A tyrosine on a helix stands at the center of this binding site, which belongs to a bacterial degenerate transposase. The starting antibody Fv surrounded its ring with all three heavy-chain CDR loops, while CDR-H3 and a light-chain lysine reached a neighboring loop of the target.

Target sequence: MTIQLSDLGQVYLVCGKTDMRQGIDSLAYLIKSQFNLDPFSGQVYLFCGGRKDRFKALYWDGQGFWLLYKRFENGKLTWPNNEEEVKALTSEQVDWLMKGFSIIPKINVSKSRDFY

Starting antibody: VH: QVQLVQSGAEVKKPGSSVKVSCKASGGSSSIVLVSWVRQAPGQGLEWMGGIDLFRDTTNYAQKFQGRVTITADESTSTAYMELSSLRSEDTAVYYCARLLYSLQGAKILDIWGQGTMVTVSS VL: DIQMTQSPSTLSASVGDRVTITCRASQSIDEYLAWYQQKPGKAPKLLIYKADILQSGVPSRFSGSGSGTEFTLTISSLQPDDFATYYCQQDDDLPYTFGGGTKVEIK

Predicted structure:
Amino acid sequence: MTIQLSDLGQVYLVCGKTDMRQGIDSLAYLIKSQFNLDPFSGQVYLFCGGRKDRFKALYWDGQGFWLLYKRFENGKLTWPNNEEEVKALTSEQVDWLMKGFSIIPKINVSKSRDFY
Amino acid sequence: QVQLVQSGAEVKKPGSSVKVSCKASGGSSSIVLVSWVRQAPGQGLEWMGGIDLFRDTTNYAQKFQGRVTITADESTSTAYMELSSLRSEDTAVYYCARLLYSLQGAKILDIWGQGTMVTVSS
Amino acid sequence: DIQMTQSPSTLSASVGDRVTITCRASQSIDEYLAWYQQKPGKAPKLLIYKADILQSGVPSRFSGSGSGTEFTLTISSLQPDDFATYYCQQDDDLPYTFGGGTKVEIK
Repeated sequence: MTIQLSDLGQVYLVCGKTDMRQGIDSLAYLIKSQFNLDPFSGQVYLFCGGRKDRFKALYWDGQGFWLLYKRFENGKLTWPNNEEEVKALTSEQVDWLMKGFSIIPKINVSKSRDFY
Repeated sequence: QVQLVQSGAEVKKPGSSVKVSCKASGGSSSIVLVSWVRQAPGQGLEWMGGIDLFRDTTNYAQKFQGRVTITADESTSTAYMELSSLRSEDTAVYYCARLLYSLQGAKILDIWGQGTMVTVSS
Repeated sequence: DIQMTQSPSTLSASVGDRVTITCRASQSIDEYLAWYQQKPGKAPKLLIYKADILQSGVPSRFSGSGSGTEFTLTISSLQPDDFATYYCQQDDDLPYTFGGGTKVEIK
């Protein structure tokens, strides 16, 4: 069974390097204080640290917080480091993330494709 | 951007109380965490306490425990600090500052009010 | 409460000098230390957080280092705009206490 984050709500990617030692409360404070977003909104917030092989997803289900922590055994994520920005992900981008592919596709010389 | 605007200067007698307001305005303003810091003339910064509207808690430095009350009104985006039983040693500039969590887990005071001078004289 | 001790309390320097200010915590605060600059009549301004990360818009001549109980703020080449008072603050544990300050004056 594959977890479908996009079925839970809009998935937001928190850009930059997040300290992954933070738990539910610290990450909720980060979402509210830094970005003025609602951690109780039912949206999914994604975080990545310096190791780039794992991410956390913070989700409020109406009864409690879930903190999903996924580690990829092979490969590394390409995570945007636009300082202190939050980007909405499409369902396709969420699918690539959940399969362990890069969230930001590589750009060849004749074509550019931004992930934000 | 977000600004913190404090109430005006006050002159108080010993034994009375003062209540300083701190209103967040501009942009998409939200007060979740606010700290109060004071500075006596020619002296350093002194953290007094803070309010956490996310968890409905307050924390006070032990020096001010029992004399300071920090409250807030989310509907007006305004925080308040009340200091009672004033003494001449309480003459200071009182600042409010927004506290936020950085991506690295630091708790930083990134936006400060302009300060409110409180003079306690007999 | 965690006590923060700053030294020196006053420092005289000339434009172009390298300035170093130290801050000591009464117990380990890991890297949870911030530096603030304050000019007369103004509110403090955040310079550095998490011991060594520059706040956006702060000139690169400012740097921080340290962990545990010993921390430094360095200004590599002092500019006229840098004559001010500097405060450290720990943000590891409540209450978030400040150091006593270091006034940097024109020699």

None of these antibodies was made or assayed, so the structures and outcomes are all predictions. Numbering is sequential along each chain. Antibody residues are marked heavy or light, and unmarked residues belong to the target.

The first design, heavy Q104W, was strongly disfavored by the calculation relative to the start. The glutamine, in CDR-H3, only grazed Lys17 and Asp19. Tryptophan may be too bulky beside that loop, but no reliable model of the complex emerged to show this.

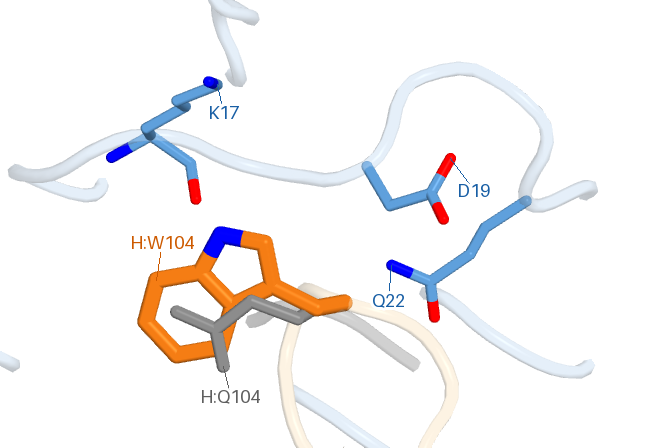
Heavy Q104W laid onto the earlier pose near Lys17, Asp19 and Gln22, with the old side chain in gray, the new one in orange and target residues in blue. Only one of the repeated predictions is pictured each time, with dashes for its possible hydrogen bonds; a bond that most other predictions lack is treated as absent in the text.

Heavy Q104D also had a strongly negative predicted effect. Its binding mode was uncertain, though a carboxylate near Asp19 could well be repelled. Neutral glutamine stayed.

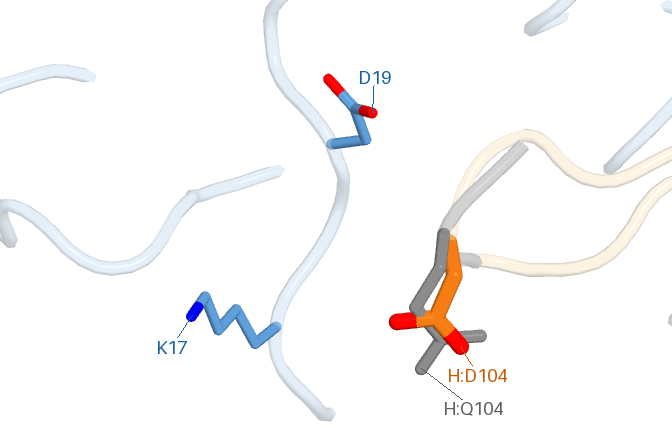
Heavy Q104D beside Lys17 and Asp19.

Heavy S30R, in CDR-H1, was superior by the score and was carried forward. Serine had hardly reached Lys32 and Asn36, whereas arginine lay against Asn36. Heavy Phe54 also gained contact with Lys32, and heavy Leu100 with Gln34. The added packing apparently outweighed placing a positive charge near Lys32.

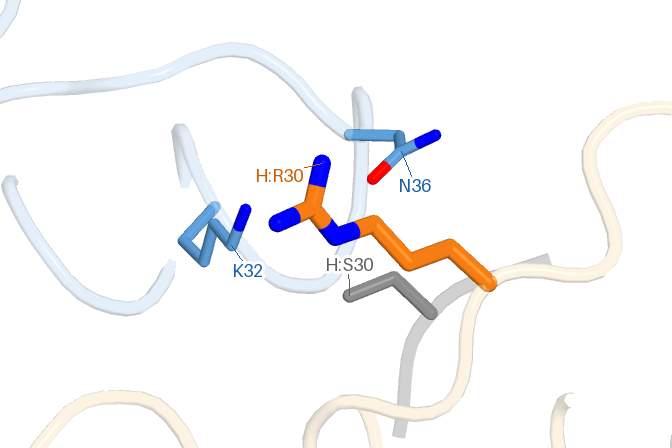
Heavy S30R with Lys32 and Asn36.

The calculation strongly disfavored heavy S102A. This CDR-H3 serine merely brushed Gln22 and Leu30, and the alanine design could not be placed with confidence. Such faint contacts do not explain the result, though the hydroxyl might help shape the loop.

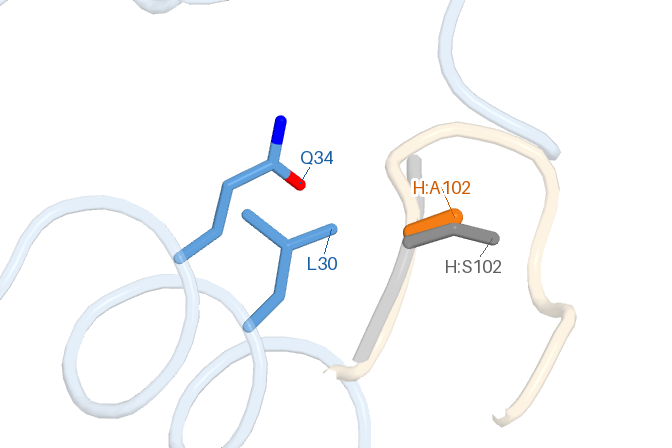
Heavy S102A near Leu30 and Gln34.

Heavy L100I had a positive predicted effect and joined heavy S30R in the best design so far. Both isomers rested on Ser33 and Gln34, while farther along CDR-H3, heavy Leu103 recovered a contact with Phe35 seen at the start. Isoleucine branches closer to the backbone, which may have steadied the loop.

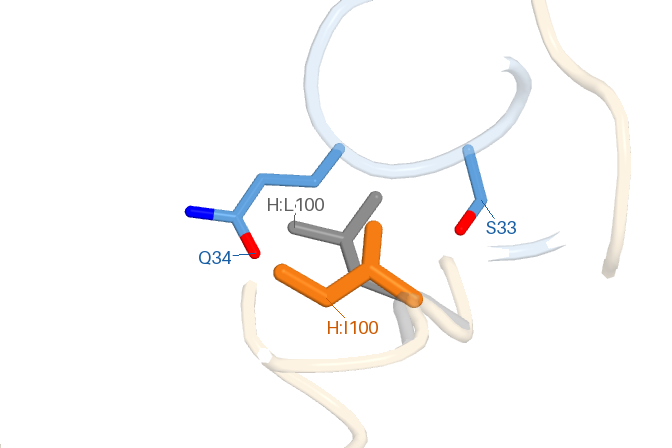
Heavy L100I against Ser33 and Gln34.

Heavy R55W, in CDR-H2, was far inferior by the score. Arginine had formed a salt bridge with Asp25 and leaned on Tyr29. Tryptophan cannot supply that charge pairing, a plausible cost, although its own position was not dependably modelled.

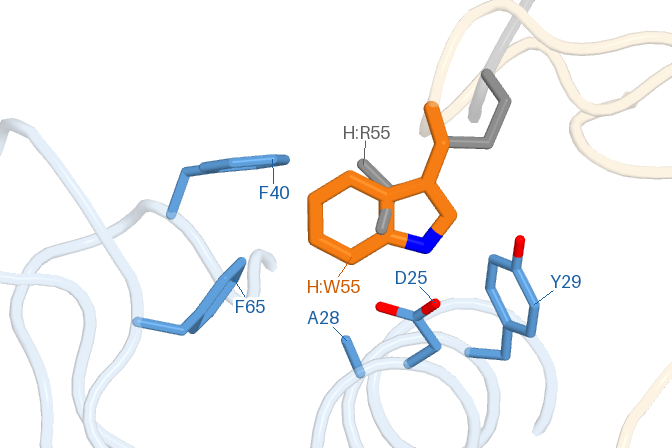
Heavy R55W among Asp25, Ala28, Tyr29 and Phe40.

For heavy G105D, the predicted effect was strongly negative. The CDR-H3 glycine skimmed Gln22 and Ser26, and the variant gave no trustworthy complex. There may be little room for a charged side chain here, or the loop may need glycine's flexibility.

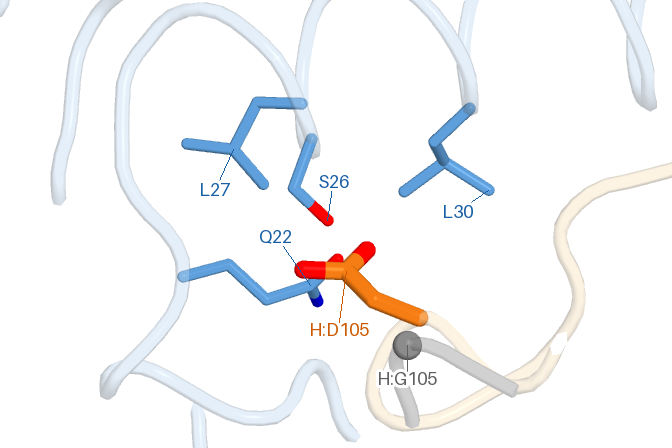
Heavy G105D laid onto the earlier pose, with Gln22, Ser26, Leu27 and Leu30.

The next design, heavy R30Y+L33A+R55W+Y101L, was favored by the calculation and became the best design so far. In CDR-H1, heavy Tyr30 kept the Asn36 contact, added a hydrogen bond to the Ser33 backbone and removed the positive charge beside Lys32. Heavy Ala33 largely withdrew from Tyr29, while heavy Trp55 lay against Tyr29 and Asp25 in place of the salt bridge.

In CDR-H3, heavy Leu101 did what tyrosine had done, covering Ser26, Tyr29 and Leu30 and bonding to Ser33 through its backbone. New hydrogen bonds joined the heavy Leu103 backbone to Gln34 and heavy Gln104 to Glu84. No single substitution can take the credit. Heavy R55W had fared badly alone, so its effect seems to depend on its neighbors, perhaps because smaller side chains around Tyr29 made room for it.

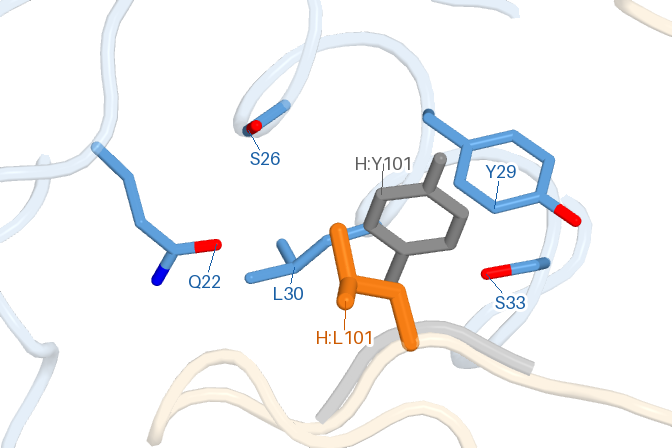
Heavy Y101L with Ser26, Tyr29, Leu30 and Ser33.

Against this new background, heavy L103R was far inferior by the score. Leucine had nestled among Val14, Gly16, Lys17, Leu30, Phe35 and Glu84. Arginine found hydrogen bonds to Thr18 and the backbones of Cys15 and Glu83, but gave up most of that pocket. Heavy Ile100 also lost its packing, and heavy Leu101 its bond to Ser33. The new polar contacts apparently could not replace a snug nonpolar fit.

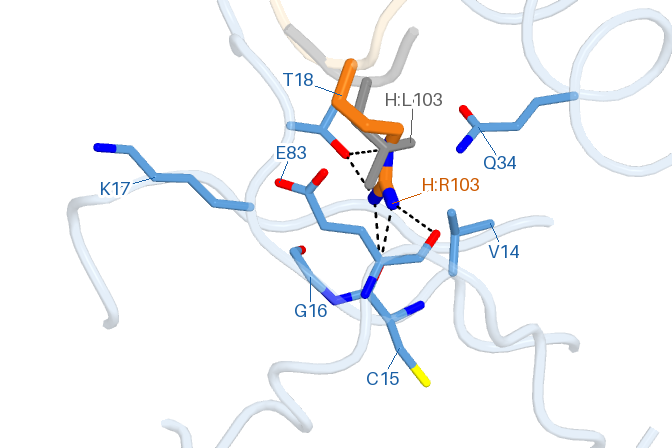
Heavy L103R with Val14, Cys15, Thr18, Gln34 and Glu83.

Heavy S28T+F54L+W55R+L101Y was strongly disfavored by the calculation. Beforehand, heavy Ser28 in CDR-H1 scarcely met Asn36, while heavy Phe54 in CDR-H2 sat among Ala28, Tyr29, Lys32, Pro39 and Phe40. The other two substitutions restored starting residues. Losing the phenyl ring may have hurt, but without a credible structure the causes cannot be separated.

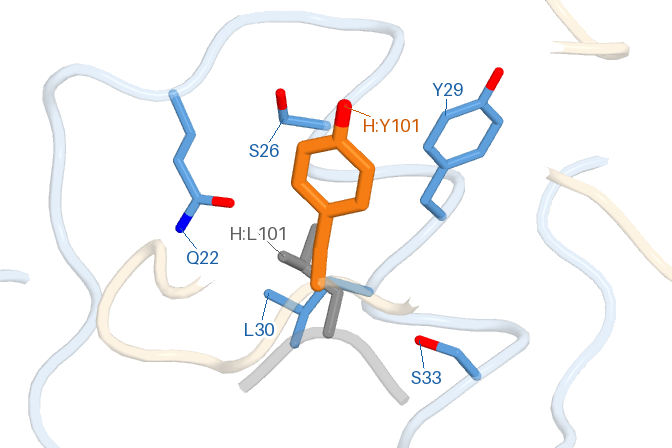
Heavy L101Y near Ser26, Tyr29, Leu30 and Ser33.

The predicted effect of heavy I100T was negative. Threonine held on to Ser33 but lost Gln34, even as heavy Val32 gained contact with Tyr29. Since threonine shares isoleucine's branching, the position probably benefits from nonpolar reach as well.

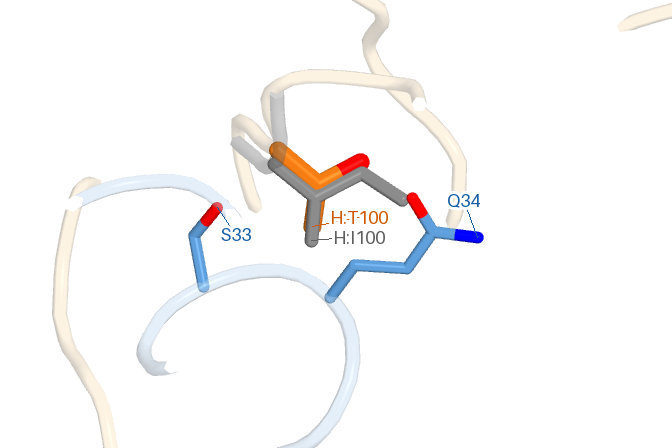
Heavy I100T beside Ser33 and Gln34.

By the score, heavy G27V+W55N+L101S+S102T was far inferior. Heavy position 27 had no stable target contact before or after, and heavy Thr102 remained as peripheral as the serine. Heavy Asn55 barely reached Tyr29, and heavy Ser101 no longer covered Ser26 or Leu30. The antibody shifted, losing the hydrogen bond from heavy Asp52 to Tyr29 and some packing on Gln34 and Glu84. Stripping nonpolar surface from around the helix is a likely cause, though it was not isolated.

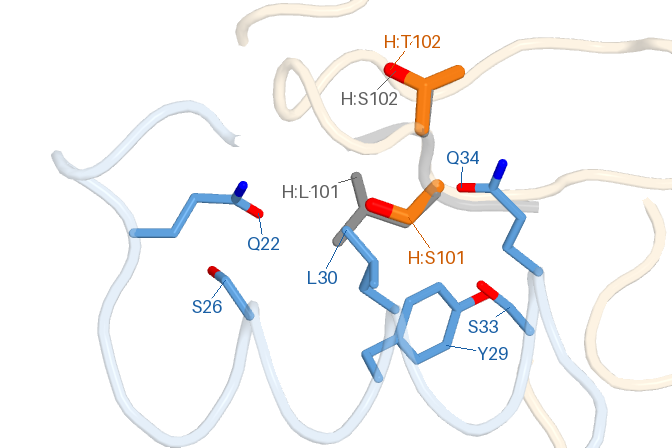
Heavy L101S+S102T with Gln22, Ser26, Tyr29, Leu30, Ser33 and Gln34.

Heavy Y30S+V34L+F54L+L101Y had a large negative predicted effect. Heavy Ser30 still met Asn36 but lacked the bond to Ser33, and heavy Leu54 kept its patch except for Lys32. Heavy position 34 stayed off the target, and heavy Tyr101 matched leucine's contacts. Although heavy Trp55 gained Ala28 and Phe40, CDR-H3 lost contacts with Lys17 and Gln34. Several small losses may have added up.

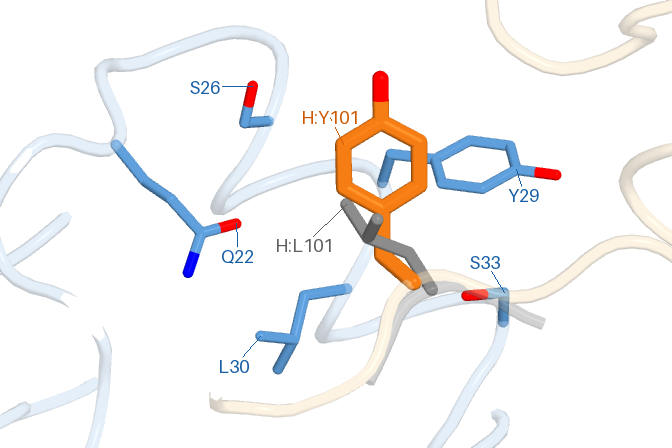
Heavy L101Y alongside Gln22, Ser26, Tyr29, Leu30 and Ser33.

The calculation strongly disfavored heavy L103S. Serine preserved the backbone hydrogen bonds to Asp19, Gln22 and Gln34 and added a bond to the Lys17 backbone, yet of leucine's packing only Leu30 remained. The link from heavy Gln104 to Glu84 also vanished. Together with the arginine result, this suggests a pocket that prefers hydrophobic filling to polar side chains, long or short.

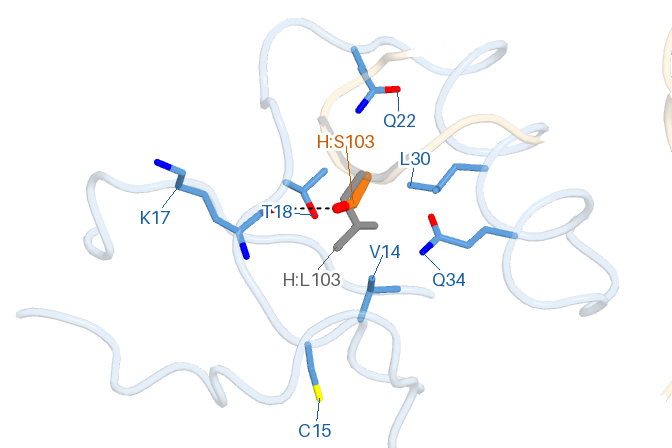
Heavy L103S with Val14, Lys17, Gln22, Leu30 and Gln34.

Light K50W, in CDR-L2, was far inferior by the score. Lysine had paired with Asp19 despite the nearby positive charge of Arg21, whereas tryptophan made only glancing contact with either. The salt bridge seems to have been worth more than relief from that repulsion.

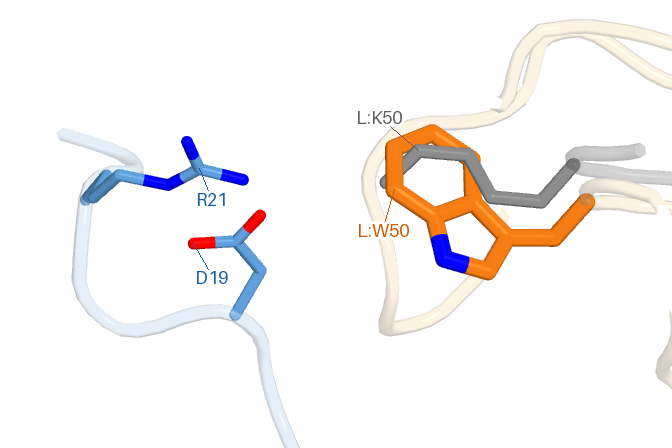
Light K50W near Asp19 and Arg21.

With heavy D52T, in CDR-H2, the predicted effect was strongly negative. Threonine still touched Tyr29 but lost aspartate's hydrogen bond to it. Heavy Val32, Ala33 and Leu99 made new contacts with that tyrosine, while heavy Tyr30 slipped off Asn36 and heavy Ile100 off Gln34. The carboxylate may hold Tyr29 in a position that suits the rest of the interface.

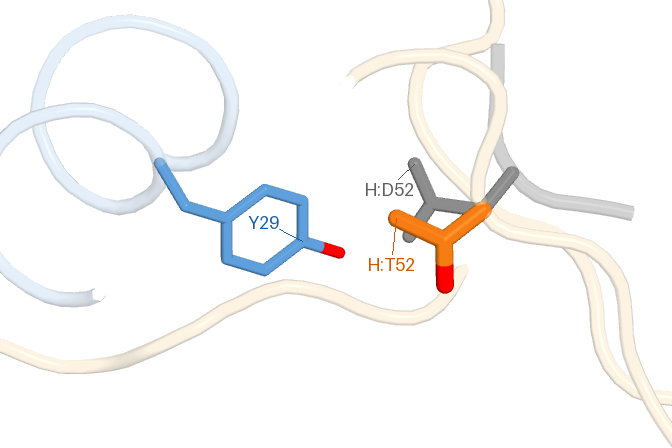
Heavy D52T beside Tyr29.

The best design overall therefore carried heavy S30Y+L33A+R55W+L100I+Y101L. It was far superior to the start by the score, and its interface was modelled with confidence.

Final antibody: VH: QVQLVQSGAEVKKPGSSVKVSCKASGGSSYIVAVSWVRQAPGQGLEWMGGIDLFWDTTNYAQKFQGRVTITADESTSTAYMELSSLRSEDTAVYYCARLILSLQGAKILDIWGQGTMVTVSS VL: DIQMTQSPSTLSASVGDRVTITCRASQSIDEYLAWYQQKPGKAPKLLIYKADILQSGVPSRFSGSGSGTEFTLTISSLQPDDFATYYCQQDDDLPYTFGGGTKVEIK

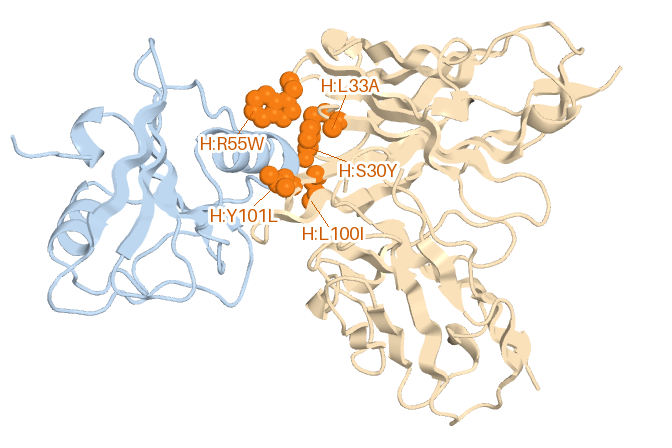
The final complex, with the target in pale blue, the antibody in pale orange and side chains that differ from the start as orange spheres.

For this target, the predictions favor a mostly nonpolar grip on the Tyr29 helix: aromatic rings at heavy 54 and 55, leucine at heavy 101, and isoleucine at heavy 100 against Ser33 and Gln34. Tryptophan at heavy 55 was favored only alongside other substitutions, including smaller residues at heavy 33 and 101. Beside the helix, the preferred residue at heavy 103 is leucine, filling the pocket lined by Val14, Leu30 and Phe35.

The favored polar anchors are heavy Asp52 to Tyr29, heavy Tyr30 to the Ser33 backbone and light Lys50 to Asp19. The calculations argue against removing these anchors or putting polar side chains at heavy 100 and 103. They also favor keeping heavy Ser102, Gln104 and Gly105, where every substitution tried was disfavored despite how lightly those residues first touched the target.